Scientist: The target is a Streptomyces alpha-L-fucosidase C-terminal domain-containing protein: MAQLGDDVRFTVRPDKAFYIHSLTRPGAKLTVEAPVPVRAGDRVTMLGHDRPLTWTVSNGALVIDVPEAARRAGRHVWVFEVQWHG

The starting antibody Fv, numbered sequentially along each chain, is: VH: EVQLVQSGAEVKKPGESLKISCKGSGYSSTSYRIGWVRQMPGKGLEWMGDIFILIDYPTYSEKFKVQVTISADKSISTAYLQWSSLKASDTAMYYCARRKVSVSYYPGGPFDYWGQGTLVTVSS VL: DIVMTQTPLSLSVTPGQPASISCRSSQSLVNSNGYYNLHWYLQKPGQSPQLLIYKVSNRASGVPDRFSGSGSGTDFTLKISRVEAEDVGVYYCSQMYDYPFTFGQGTKVEIK

The two are predicted to dock like this:
């Protein structure tokens, strides 16, 4: 079986946000392999981390910069909130 | 037991609308994109676009962007491909296929399961 | 758009003999971690395409070991060590590195 699974789950809150749940400590960059509806000025945040994270879109993928403090803030899961603006 | 089941064959006239479906089962659809692939009679495969099911957010090939609408209903694990006005040149086999959405350093995972295809015939 | 070029477009093989299909991309398919986003699909007569090889050289589940993939940069190869009657169909390479995703033209493999 060609399984391409990873330790990531996605959820959505209608009219609010798209959530990425990483069950593995992320590296310095977190890449979501899908186009998502982000626009310039939209906020990306992580639970347990005070400041918004910087991000870019590269090759149709969302790339989130995850500073060391954010990577350390999680224990078993790292939850990222991407602003929903639909 | 992963299955992608497409709606049945269609025979249409130019100018008519059409919406075909691709229903997934045996897996959690919220972590997948569904792609649509056209195969014109006797021709190869063409990627038309795909959709992130969870957020109902499509991406299109520029060739198809103004010709079709891709949408989804995550509550029934179903993706759709829709024409507002069919042309004879839309006669083709249309496949859906799934691709895992992942957070990784391995972008571009394959289409690992495909639907059975929907033959669309457009003629006067 | 990344153009995928397959050669040959048609291949007629005596059963039990090897077959080799070339796929060339118009630009490198490697990501920053050294992995190639190049996949192979087989469409048997009257059937949907099916995944055969992913990320250059990994066989999909249930794919016999007579199939192998190799390559790097822009040049990739699918090999069938001993062609069997069930291997007939059209083979497509595909890149899923950058949008829009694209396929090669297909290589039709027949038994002679």
């Amino acid at each position: 079986m060609a399984q391409l699974g990873d330790d990531v789950r996605f959820t959505v809150r209608p009219d609010k946000a798209f959530y990425i749940h990483s069950l593995t400590r992320p590296g310095a960059k977190l890449t979501v392999e899908a186009p998502v509806p982000v626009r310039a000025g939209d906020r990306v945040t992580m639970l347990g981390h005070d400041r918004p994270l910087t991000w870019t879109v590269s090759n149709g993928a969302l790339v989130i910069d995850v500073p060391e403090a954010a990577r350390r803030a999680g224990r078993h899961v790292w939850v990222f909130e991407v602003q929903w603006h639909g | 037991e992963v299955q992608l089941v497409q709606s049945g064959a269609e025979v249409k006239k130019p100018g008519e609308s059409l919406k075909i479906s691709c229903k997934g089962s045996g897996y959690s659809s919220t972590s997948y994109r569904i792609g649509w692939v056209r195969q014109m009679p006797g021709k190869g495969l063409e990627w038309m676009g795909d959709i992130f099911i969870l957020i109902d957010y499509p991406t299109y090939s520029e060739k198809f962007k103004v010709q079709v609408t891709i949408s989804a209903d995550k509550s029934i694990s179903t993706a759709y491909l829709q024409w507002s006005s069919l042309k004879a040149s839309d006669t083709a086999m249309y496949y859906c296929a799934r691709r895992k959405v992942s957070v990784s350093y391995y972008p571009g995972g394959p289409f690992d399961y495909w639907g059975q295809g929907t033959l669309v015939t457009v003629s006067s | 758009d990344i153009v995928m070029t397959q050669t040959p477009l048609s291949l007629s093989v005596t059963p039990g003999q090897p077959a080799s299909i070339s796929c060339r991309s118009s630009q490198s398919l490697v990501n920053s971690n050294g992995y190639y986003n190049l996949h192979w699909y087989l469409q048997k007569p009257g059937q949907s395409p099916q995944l055969l090889i992913y990320k250059v050289s990994n066989r999909a589940s249930g794919v016999p070991d007579r199939f192998s993939g190799s390559g790097s940069g822009t040049d990739f190869t699918l090999k069938i060590s001993r062609v069997e009657a069930e291997d007939v169909g059209v083979y497509y390479c595909s890149q899923m590195y950058d949008y829009p995703f694209t396929f090669g033209q297909g290589t039709k493999v027949e038994i002679k």

Colleague: Every structure and binding change here is a computational prediction, not an experimental observation.

Scientist: What does heavy-chain R33S/F52I/Y113A do?

Colleague: It is predicted to diminish binding sharply. Heavy-chain R33 originally rests against target A34 and P35, and heavy-chain F52 against target F10, F18, A34 and V36, while heavy-chain Y113 has no lasting contact. The variant cannot be placed reliably. Smaller side chains may cover this hydrophobic patch poorly, but the swaps' effects cannot be separated.

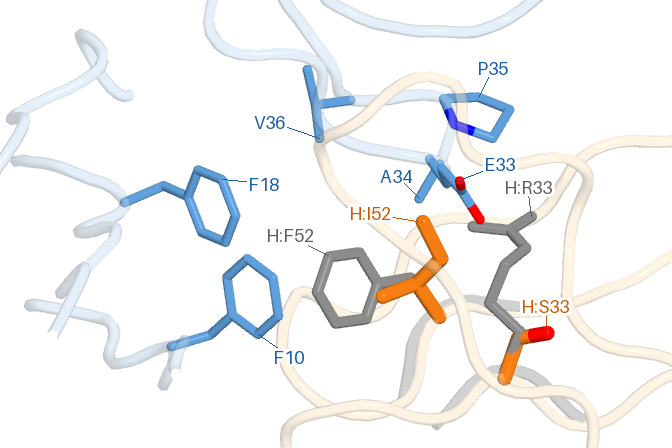
Heavy-chain F52I/R33S is overlaid on the earlier pose near target F10, F18 and P35, with old side chains gray, new ones orange and target residues blue. In every panel, a dashed line is a polar contact in that particular model; a bond that most other predictions lack is treated as absent in the text.

Scientist: How about heavy-chain S102Y/V103R/G108H on the starting design?

Colleague: That step is predicted to diminish binding. Beforehand, heavy-chain S102 hydrogen-bonds backbone to backbone with target E33, which heavy-chain G108 grazes. Heavy-chain V103 sits among target V8, F10, L30 and V32. Those nonpolar strand residues may disfavor a charged arginine, though the new pose is uncertain and the other swaps could contribute.

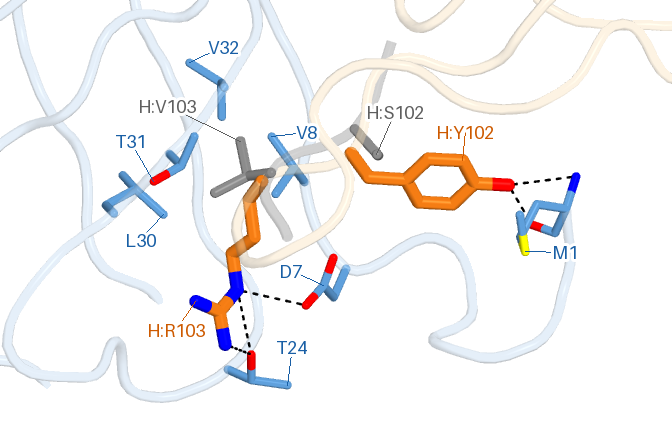
Heavy-chain V103R/S102Y is shown with target V8, L30 and V32.

Scientist: And heavy-chain F52Y/L54Y/Y106F?

Colleague: Predicted binding is greatly diminished. Heavy-chain L54 lies against target F10, T11, V12 and F18, sharing the phenylalanines with heavy-chain F52, whereas heavy-chain Y106 has no consistent partner. No dependable pose emerges. The tyrosines may bring too much bulk and polarity to a snug, greasy site.

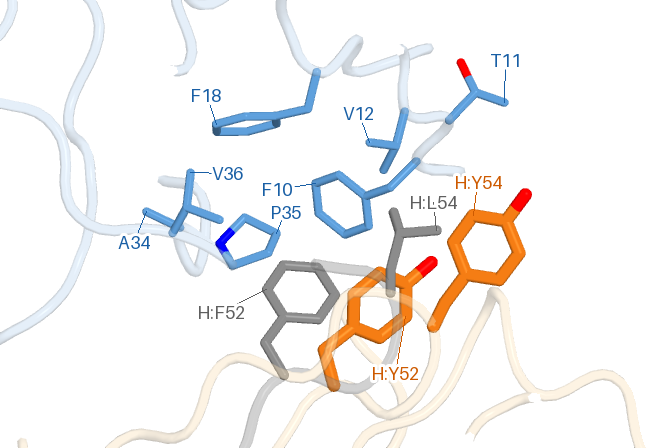
Heavy-chain F52Y/L54Y appears beside target F10, V12 and F18.

Scientist: What happens with heavy-chain G109I?

Colleague: This swap is predicted to boost binding, and the variant becomes the incumbent. The glycine, in CDR-H3, only brushes target E33, but isoleucine reaches target L4. A hydrophobic contact from a position that had no side chain plausibly explains the gain.

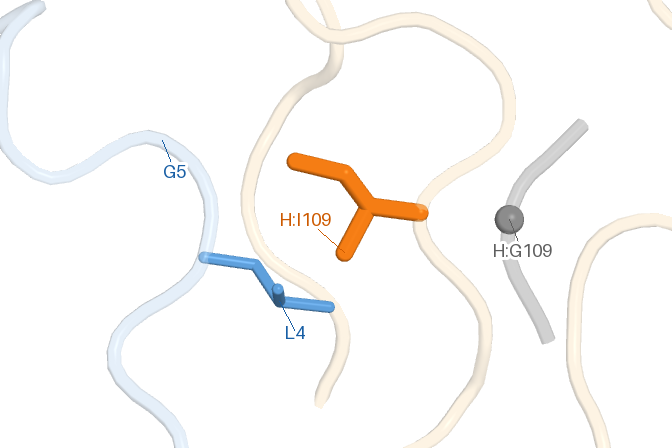
Heavy-chain G109I is shown with target L4 and G5.

Scientist: From that incumbent, what about heavy-chain F52Y/Y105S/I109Y?

Colleague: Together they are predicted to diminish binding severely, leaving the pose unresolved. Heavy-chain Y105 in the incumbent contacts target V8 and T24 and hydrogen-bonds to target S22, which serine is probably too short to do. The step also replaces the isoleucine beside target L4 and again adds a hydroxyl near target F10 and F18, so blame cannot be assigned.

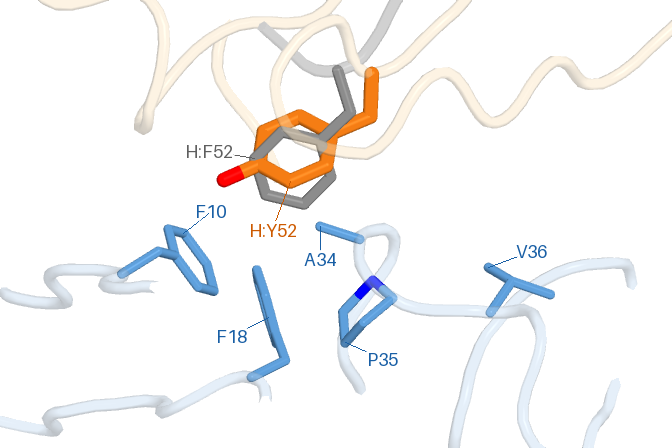
Heavy-chain F52Y appears with target F10, F18, A34 and V36.

Scientist: What does heavy-chain Y105Q do alone?

Colleague: It is predicted to diminish binding. Glutamine keeps none of the tyrosine's contacts with target V8, S22 and T24, and finds no stable replacement. Heavy-chain I55 and Y57 also lose touch with target V36. The ring seems useful in this setting.

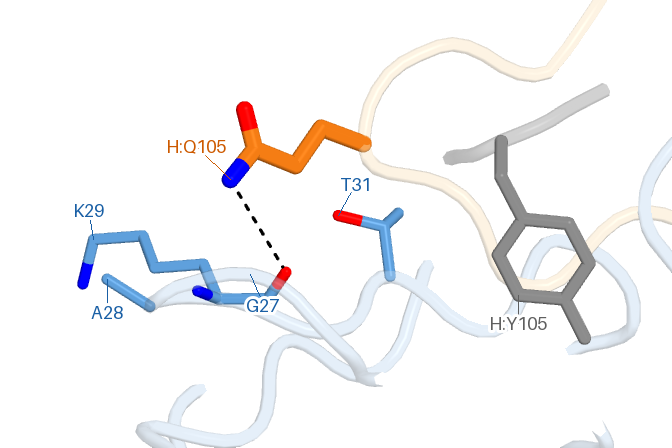
Heavy-chain Y105Q is shown near target G27, A28, K29 and T31, with the old binder overlaid on the new pose.

Scientist: And heavy-chain V101K?

Colleague: Lysine there is predicted to diminish binding greatly. The CDR-H3 valine nestles against target F10 and A34, and the variant has no trustworthy placement. A long, charged side chain probably fits poorly where a compact, nonpolar one sits.

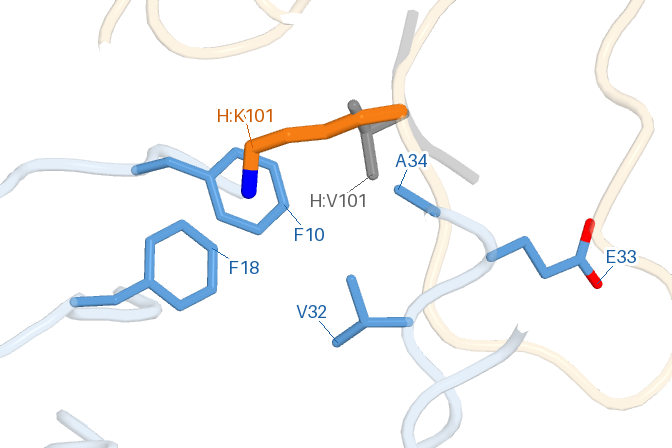
Heavy-chain V101K is overlaid on the earlier pose beside target F10, F18 and A34.

Scientist: Suppose heavy-chain R99E comes with light-chain S61Y/Y99D.

Colleague: That combination is predicted to diminish binding steeply. In the incumbent, heavy-chain R99 skims target E33, light-chain S61 skims target M1 and A2, and light-chain Y99 leans on target P35. The new arrangement is uncertain. Added acids might repel target E33, and losing the ring against proline could also cost something.

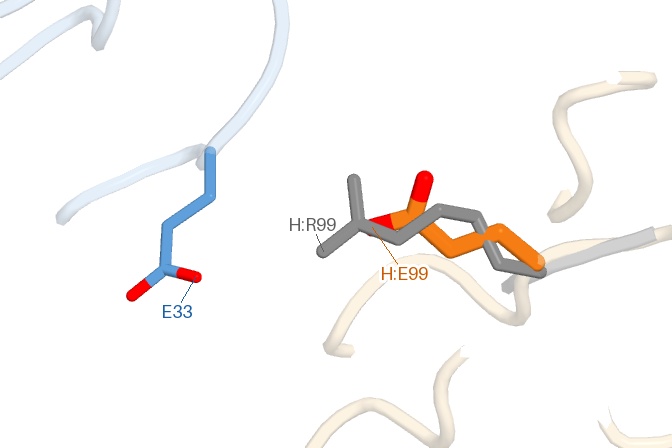
Heavy-chain R99E is overlaid on the earlier pose beside target E33.

Scientist: How does heavy-chain Y57F/V101Y/P107M fare?

Colleague: It is predicted to diminish binding by a wide margin. Before the swaps, heavy-chain Y57 covers target P35, V36 and P37, heavy-chain V101 meets target F10 and A34, and heavy-chain P107 just reaches target E33. Tyrosine, like lysine, may overcrowd the valine's site, though with several swaps and no reliable pose that remains a guess.

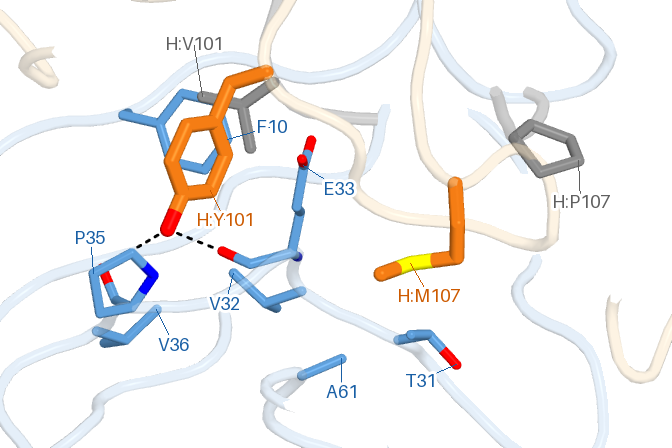
Heavy-chain V101Y/P107M appears with target F10, E33 and P35.

Scientist: What about heavy-chain L54T?

Colleague: This swap alone is predicted to diminish binding sharply. The CDR-H2 leucine spans target F10, T11, V12 and F18, while the threonine variant has no convincing pose. Threonine is shorter and more polar, so this strand surface appears to need leucine's hydrophobic reach.

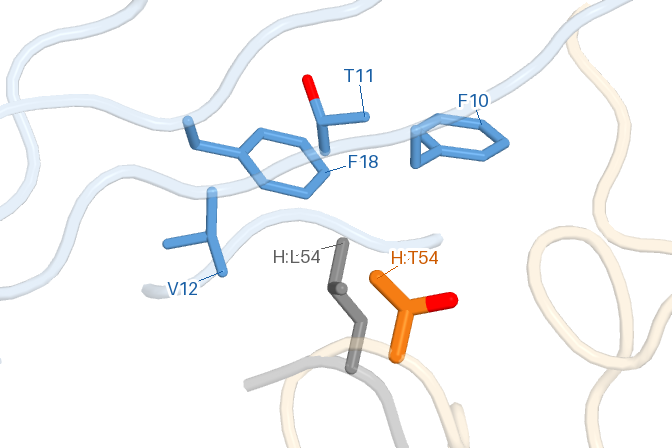
Heavy-chain L54T is shown with target F10, T11, V12 and F18.

Scientist: And heavy-chain V103G?

Colleague: Predicted binding is diminished. Valine's contacts with target V8 and V32 give way to a backbone hydrogen bond to target D6, and heavy-chain Y57 loses target V36. The new bond apparently does not repay the lost nonpolar contact.

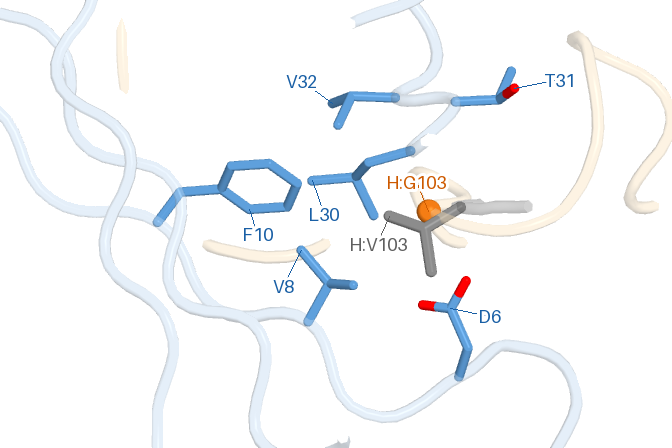
Heavy-chain V103G appears with target D6, V8 and V32.

Scientist: What comes of heavy-chain T30V?

Colleague: Binding is predicted to stay about level, so the incumbent remains. The CDR-H1 threonine only grazes target F10, and valine has no persistent contact. Elsewhere, gains such as a hydrogen bond from heavy-chain Y106 to target D7 may offset losses such as the backbone bond from heavy-chain G108 to target E33.

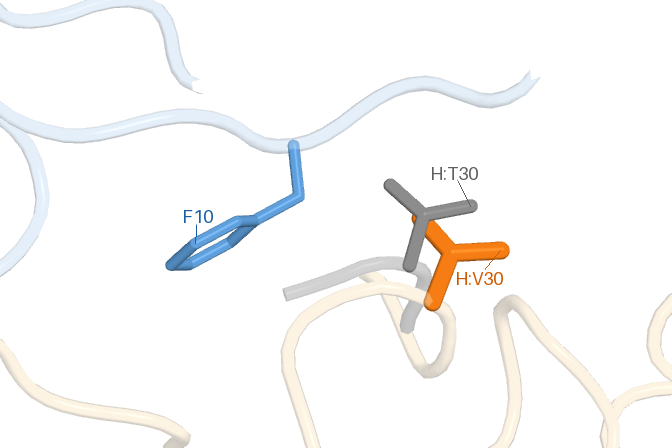
Heavy-chain T30V is shown beside target F10.

Scientist: How does heavy-chain Y105L turn out?

Colleague: Leucine is predicted to diminish binding. Like glutamine, it gives up the tyrosine's contacts with target V8 and T24 and its hydrogen bond to target S22, without settling on another partner. Light-chain S61 gains a contact with target M1, apparently too little to compensate. In this incumbent, hydrophobicity alone seems no substitute for the ring and its hydroxyl.

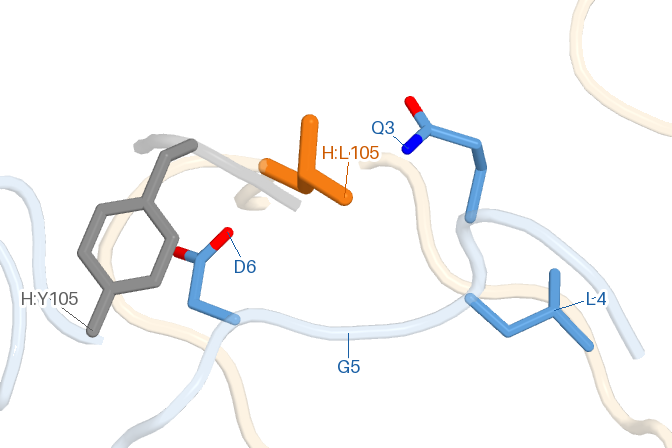
Heavy-chain Y105L is shown near target Q3, L4, G5 and D6, with the old binder overlaid on the new pose.

Scientist: What about heavy-chain S31Q?

Colleague: That is predicted to boost binding, and it joins heavy-chain G109I in the incumbent. The CDR-H1 serine already touches target F10. Glutamine keeps that contact, extends to target R9 and hydrogen-bonds to the target F10 backbone, suggesting that its length lets the amide reach the strand. Heavy-chain K100 also no longer sits close to the like-charged target R9, which may help, although heavy-chain V103 loses target V32.

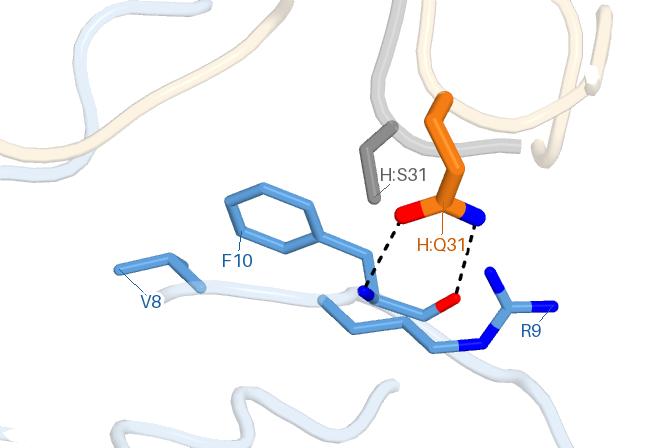
Heavy-chain S31Q appears with target V8, R9 and F10.

Scientist: What does heavy-chain S102A/Y105Q/G108R do?

Colleague: This step is predicted to boost binding, so all three swaps enter the incumbent. The pose shifts. Heavy-chain R108 trades glycine's backbone bond to target E33 for a salt bridge with that residue and a hydrogen bond to the target N59 backbone. Heavy-chain R33 also gains a salt bridge to target E33. Meanwhile, heavy-chain A102 lacks serine's backbone bond to target E33 and only brushes the surface, and heavy-chain Q105 gives up the tyrosine's contacts with target S22, T24, P26 and L30. Since heavy-chain Y105Q alone is unfavorable in the earlier incumbent, the new charge pairing may outweigh its cost, or the shifted pose may need the ring less. No single swap can take the credit.

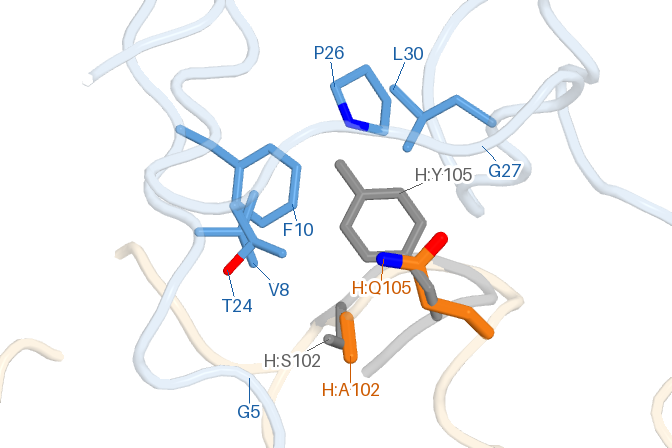
Heavy-chain S102A/Y105Q is shown with target G5, V8, T24, P26 and L30.

Scientist: Which design is best overall?

Colleague: The one carrying heavy-chain S31Q/S102A/Y105Q/G108R/G109I, with the light chain unchanged. It is predicted to bind far better than the start, though its modelled interface is only moderately certain. Its sequence is: VH: EVQLVQSGAEVKKPGESLKISCKGSGYSSTQYRIGWVRQMPGKGLEWMGDIFILIDYPTYSEKFKVQVTISADKSISTAYLQWSSLKASDTAMYYCARRKVAVSQYPRIPFDYWGQGTLVTVSS VL: DIVMTQTPLSLSVTPGQPASISCRSSQSLVNSNGYYNLHWYLQKPGQSPQLLIYKVSNRASGVPDRFSGSGSGTDFTLKISRVEAEDVGVYYCSQMYDYPFTFGQGTKVEIK

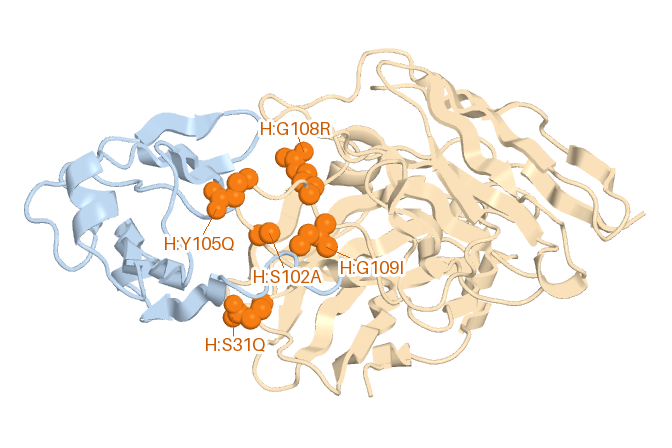
The whole final complex has the target pale blue and the binder pale orange, with side chains that differ from the start as orange spheres.

Scientist: So what does this target want from a binder?

Colleague: The predictions favor closely fitted nonpolar side chains on the target's strands: heavy-chain F52, L54 and I55 around target F10 and F18, a compact heavy-chain V101 against target F10, and heavy-chain V103 by target L30. Around that core, they favor a hydrophobic heavy-chain I109 on target L4 and the long amide of heavy-chain Q31 at the target F10 backbone. Target E33 appears to suit positive partners, forming salt bridges with heavy-chain R33, R99 and R108 in the final model.

They argue against threonine at heavy-chain 54, lysine at heavy-chain 101 and glycine at heavy-chain 103. Tyrosines in the core and acids near target E33 also look unfavorable, though only combined swaps support that. Heavy-chain Y105 seems worth keeping unless neighboring swaps make up for its loss.